User: The target is a tail fiber assembly protein from Enterobacteriaceae: MSDFNYSFSPSNCAFYANSLKETYYAPANDWPSDAFEVSDDVTNEFTAQPPNGKKLGVVDGLPAWIDIPPPTREEAIVVAVQKKTELLKAAQATIINWQSKLLLGVISDDEKTSLIAWLAYIDELTAVDTTDPNWPVPPAL

The starting design is an 84-residue minibinder: SALARLFSFRYAGALRSFLREFRAALKYYAREGELDIRRELIELREEFIEALAEIDPEEEPEAYYAVMREFRRRLERLLERAAQ

Where does it sit?

Expert: Its first and third helices cover a site including the target's Phe15, Tyr16, Leu20, Tyr24, Ala48 to Pro50, Lys55 and Ile68. All structures and outcomes here come from prediction, with no binding measured. Each variant is compared with the parent, the best design so far.

User: What about proline in place of the binder's Gly13 and tryptophan in place of Tyr65? The glycine, in helix 1, grazes the target's Leu56; the tyrosine, in helix 3, meets its Ala48, Gln49 and Pro50.

Expert: Predicted affinity decreases. Proline contacts Leu56 and tryptophan reaches the target's Thr47, but the binder shifts and helix 3 loses hydrogen bonds. Proline may strain helix 1, though neither replacement is isolated.

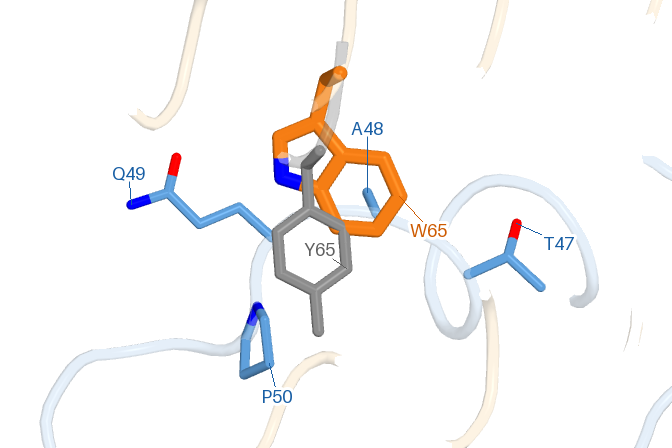
Tryptophan in place of Tyr65 near target Thr47 to Pro50, with the old side chain gray, the new orange and target residues blue. Here and below, any dashes link polar atoms that lie close in one sampled model; the text goes by what most predictions agree on, which may be fewer bonds.

User: Leucine in place of Ala25, which brushes the target's Tyr24, and lysine in place of Arg69, which skims its Asn44, Thr47 and Ala48?

Expert: This variant is inferior by the score. Leucine rests on Tyr24, while lysine finds no steady partner. The binder moves, losing hydrogen bonds to the target's Phe15 and Tyr6, which may explain the cost.

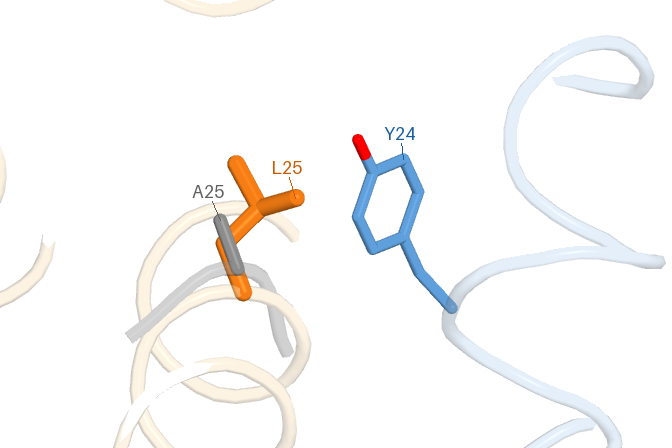
Leucine in place of Ala25 beside target Tyr24.

User: Glutamate in place of Arg16, lightly touching the target's Asn12 and Cys13, and glutamine in place of Glu80, hydrogen-bonded to its Ser19?

Expert: The pair is expected to hurt. Glutamine keeps the bond, while glutamate makes no lasting contact. Losing arginine's reach could matter, but both replacements also alter charge.

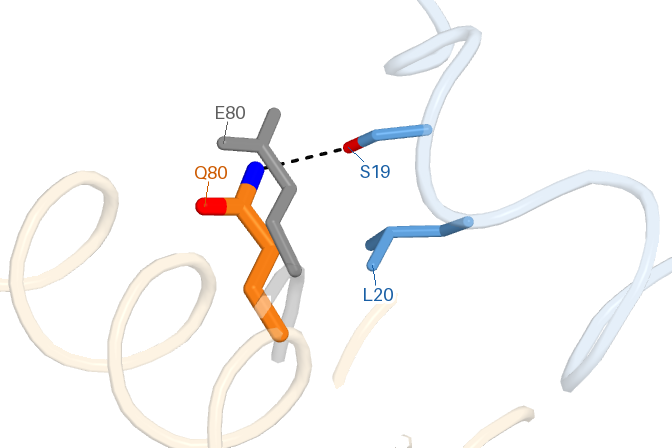
Glutamine in place of Glu80 near target Ser19 and Leu20.

User: Glutamate in place of Phe9, which lies against the target's Lys55 from helix 1?

Expert: Predicted affinity increases greatly, and this variant becomes the parent. Glutamate forms a salt bridge with Lys55, probably suiting that positive charge better than a nonpolar ring does. The binder resettles: its Arg5 pairs with the target's Glu75 and its Arg10 engages Pro50 and Asn52, although its Arg20 loses a hydrogen bond to Tyr16.

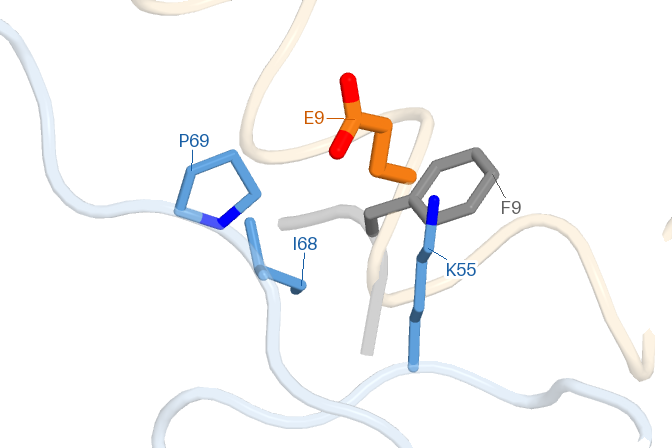
Glutamate in place of Phe9 near target Lys55, Ile68 and Pro69.

User: Leucine in place of Arg10 and phenylalanine in place of Lys27? Arg10 hydrogen-bonds to the target's Asn52 and Pro50 backbone, and Lys27 pairs with its Asp30.

Expert: The variant is far inferior by the score, with no reliable placement on the target. Neither nonpolar side chain can supply those polar interactions, so either loss could be responsible.

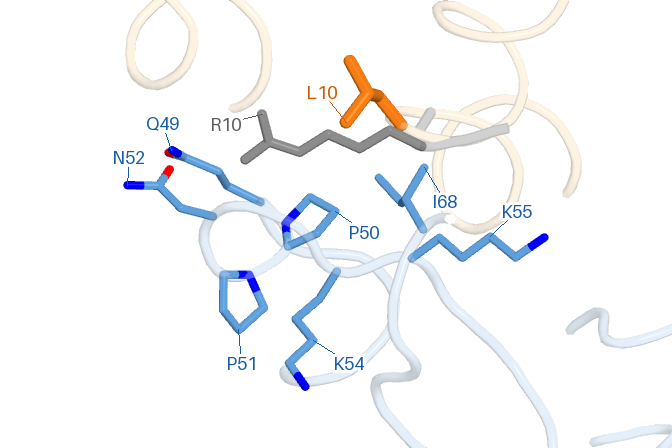
Leucine in place of Arg10 near target Pro50, Asn52 and Ile68.

User: Lysine in place of Gly13, just touching the target's Leu56?

Expert: It is expected to hurt badly, and the binding arrangement becomes uncertain. There may be too little room here for a long, charged side chain.

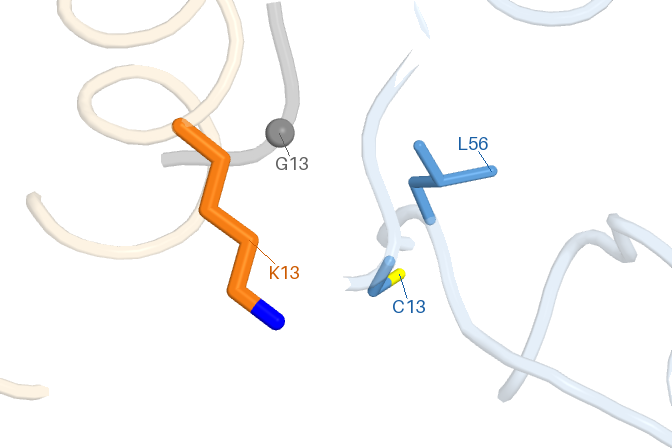
Lysine in place of Gly13 near target Cys13 and Leu56.

User: Valine in place of Ala24, against the target's Tyr25, and glutamate in place of Tyr65, against its Ala48 and Gln49?

Expert: Predicted affinity decreases sharply. Valine adds contact with the target's Tyr24, but glutamate only grazes Gln49, and the binder's Arg5 loses its salt bridge. Giving up the ring's broad surface plausibly contributes.

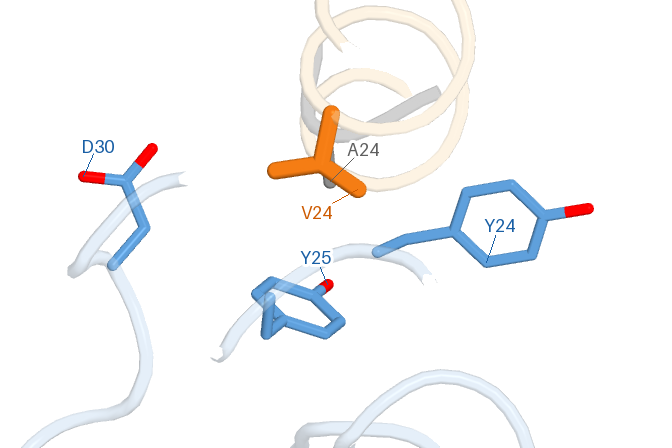
Valine in place of Ala24 near target Tyr24, Tyr25 and Asp30.

User: Isoleucine in place of Leu3, which skims the target's Val79, and phenylalanine in place of Ala25, now resting on its Tyr24?

Expert: By the score, this is far inferior. Isoleucine meets Val79 and phenylalanine spans the target's Leu20 and Tyr24, yet the binder's Ala14, Arg16 and Ser17 lose contacts. The added bulk may lever the middle of helix 1 away.

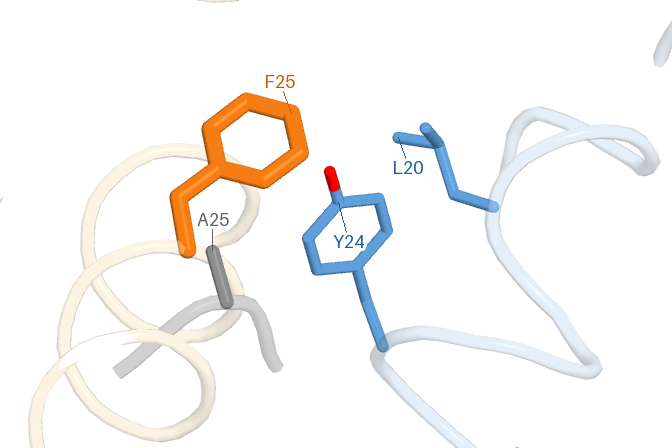
Phenylalanine in place of Ala25 beside target Leu20 and Tyr24.

User: Proline in place of Arg20, which lies along the target's Ala14 and Tyr16?

Expert: This is expected to hurt. Proline retains only Tyr16, and the binder's Arg10 and Tyr11 leave the target's Pro50. Lacking a backbone amide hydrogen, proline likely distorts helix 1.

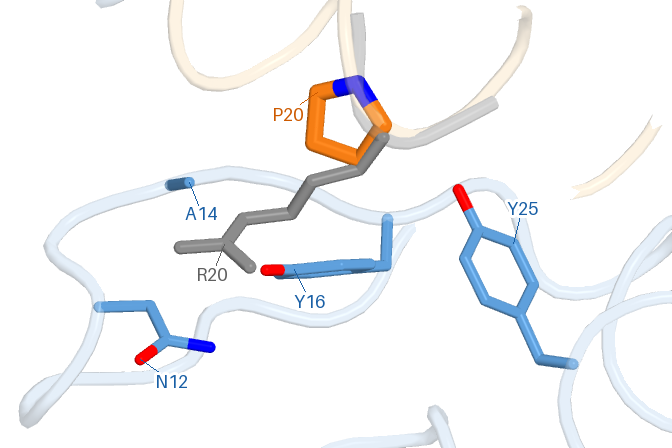
Proline in place of Arg20 near target Ala14 and Tyr16.

User: Valine in place of Ala25, against the target's Tyr24?

Expert: Predicted affinity is essentially unchanged, so the parent stays. Valine touches the same ring, suggesting that a little extra bulk fits but adds nothing.

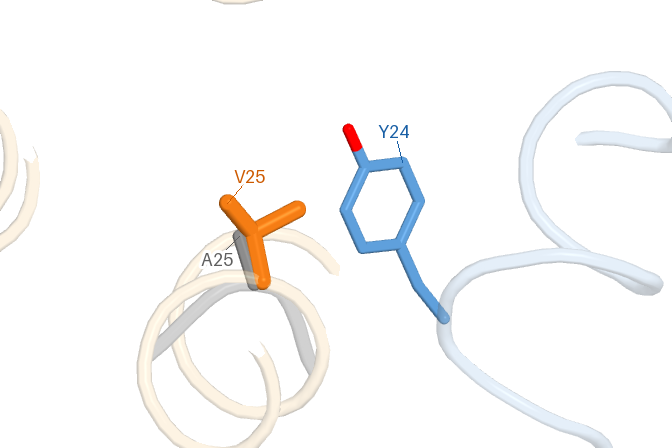
Valine in place of Ala25 beside target Tyr24.

User: Tyrosine in place of Arg16, now bonded to the target's Cys13 backbone, and methionine in place of Leu79, which meets its Tyr24 from helix 3?

Expert: Together they are expected to hurt greatly, leaving no dependable docked structure. Tyrosine may miss arginine's hydrogen bond, or flexible methionine may fit the ring less well.

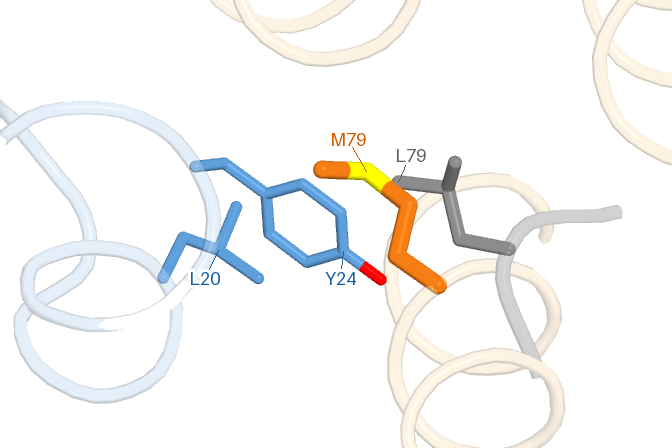
Methionine in place of Leu79 near target Leu20 and Tyr24.

User: Tyrosine in place of Pro61, touching the target's Gln49, and valine in place of Tyr65, touching its Ala48 and Gln49?

Expert: Predicted affinity decreases steeply. The new tyrosine bonds to the Gln49 backbone, but valine has no steady contact. It is probably too short, again suggesting that position 65 needs a large side chain.

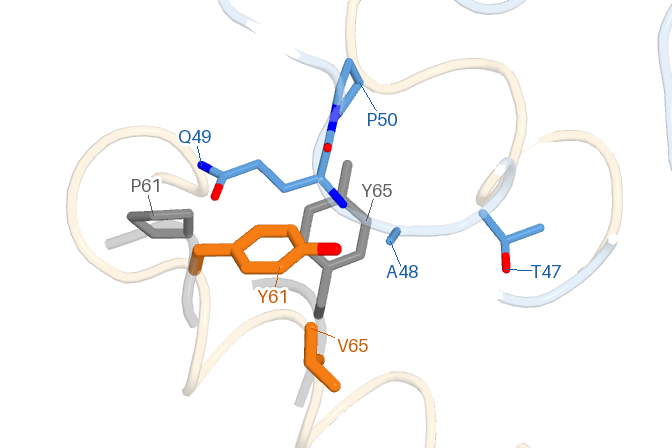
Tyrosine in place of Pro61 and valine in place of Tyr65 near target Thr47 to Pro50.

User: Leucine in place of Arg72, hydrogen-bonded to the target's Tyr6, and lysine in place of Leu79, against its Tyr24?

Expert: This variant is far inferior by the score, and its position on the target is unresolved. Leucine cannot make that bond, and lysine brings charge to a nonpolar contact; either could be costly.

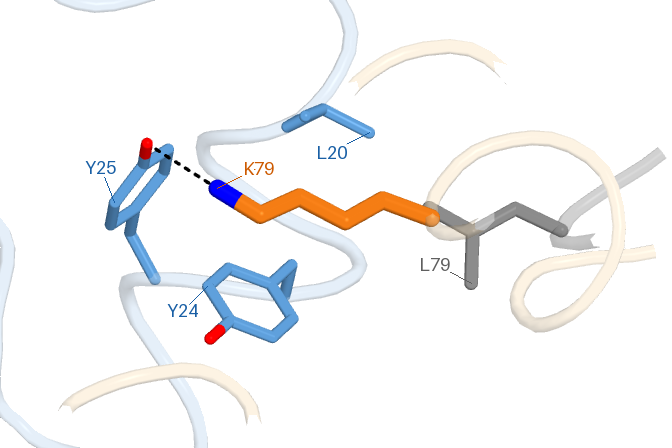
Lysine in place of Leu79 near target Leu20, Tyr24 and Tyr25.

User: Arginine in place of Glu21, which leans on the target's Leu20?

Expert: Predicted affinity decreases. Arginine bonds to the target's Tyr25 and Phe15 backbone, but the binder shifts and its Arg5 and Glu9 lose their salt bridges. The local gains apparently fail to cover those losses.

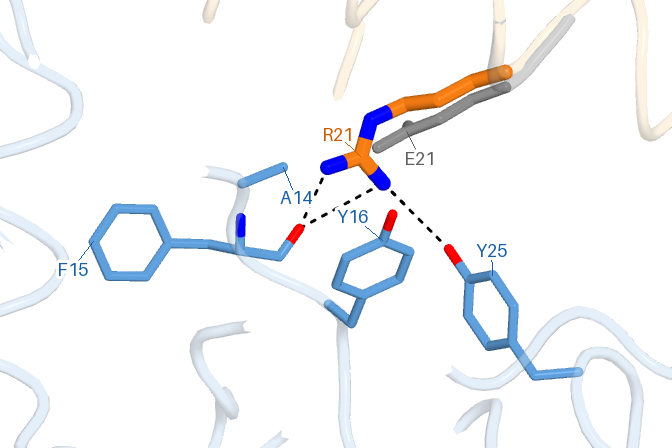
Arginine in place of Glu21 near target Phe15 and Tyr25, with the old binder laid onto the new pose.

User: Tryptophan in place of Leu79, against the target's Tyr24?

Expert: Even alone, this replacement is expected to hurt severely, and no trustworthy complex emerges. The large ring probably cannot fit where leucine does.

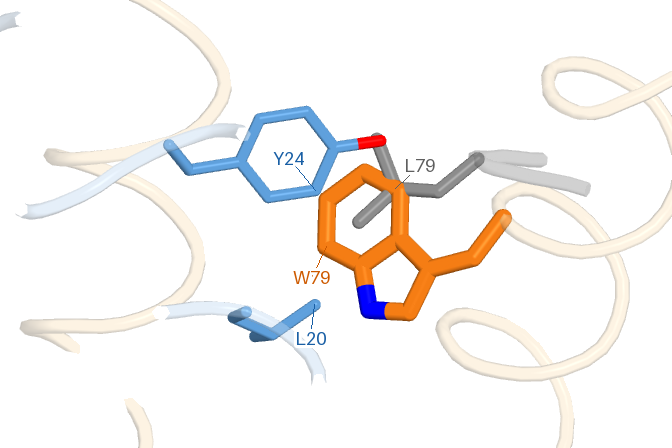
Tryptophan in place of Leu79 near target Leu20 and Tyr24.

User: Leucine in place of Phe7, now without a steady partner, and tryptophan in place of Tyr65, against the target's Ala48 and Gln49?

Expert: This pair is expected to help and becomes the parent. Leucine also lacks a steady partner, while tryptophan covers the target's Thr47 to Gln49 and hydrogen-bonds to Gln49. The binder's Tyr11 also bonds to Gln49, as its Pro61 lets go. The broader ring plausibly contributes, but it is not isolated, and its earlier appearance, with Pro13 in a different parent, was unfavorable.

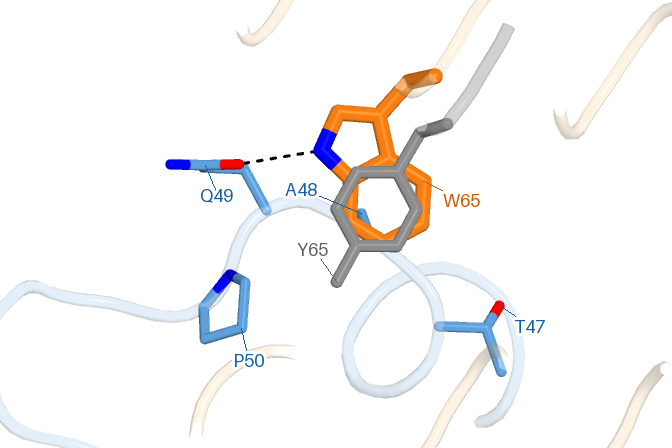
Tryptophan in place of Tyr65 near target Thr47 to Pro50.

User: Valine in place of Tyr28, touching the target's Thr23 and Tyr24, and isoleucine in place of Leu79, also on that Tyr24?

Expert: Predicted affinity decreases drastically, with no convincing placement. Both replacements branch close to the backbone, which suits helices less well, and may loosen the fit around Tyr24.

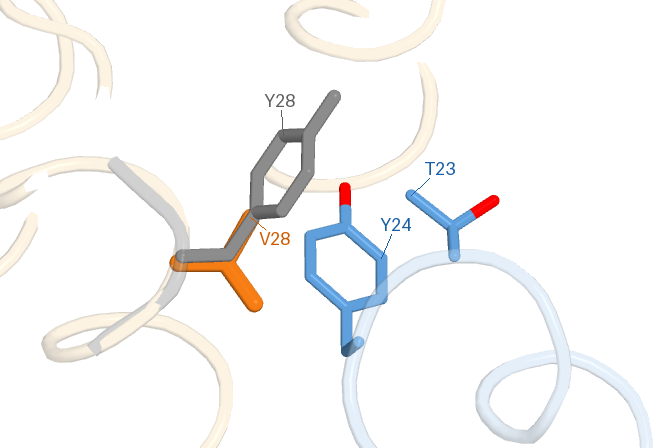
Valine in place of Tyr28 near target Thr23 and Tyr24, with the variant laid onto the earlier design's pose.

User: Which design comes out best?

Expert: The one carrying Leu7, Glu9 and Trp65, far superior to the start by the score and with a confidently predicted interface: SALARLLSERYAGALRSFLREFRAALKYYAREGELDIRRELIELREEFIEALAEIDPEEEPEAYWAVMREFRRRLERLLERAAQ

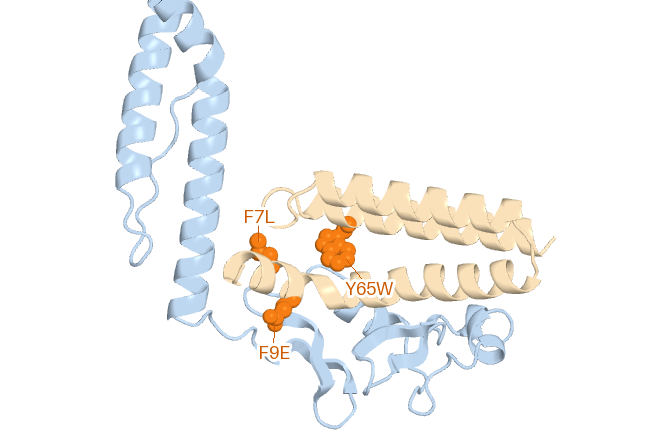
The final complex, with the target pale blue, the binder pale orange and side chains differing from the start as orange spheres.

User: What does this target want from a binder?

Expert: Most clearly, the predictions favor a negative charge at binder position 9, facing the target's Lys55. They retain binder Arg5 and Lys27 opposite the target's Glu75 and Asp30, and hydrogen bonds from binder Arg10, Arg16, Ser17 and Arg72, though none is tested alone.

They also favor a large aromatic at binder position 65, over the target's Thr47 to Gln49. Around the target's Tyr24, they keep binder Tyr28, Tyr29 and Leu79, with alanine or valine at 25. Every variant changing Leu79 loses a reliable placement, although only tryptophan is isolated.

They favor keeping the binder's Gly13 and Glu21, and avoiding proline within helix 1 or new contacts that displace the existing salt bridges.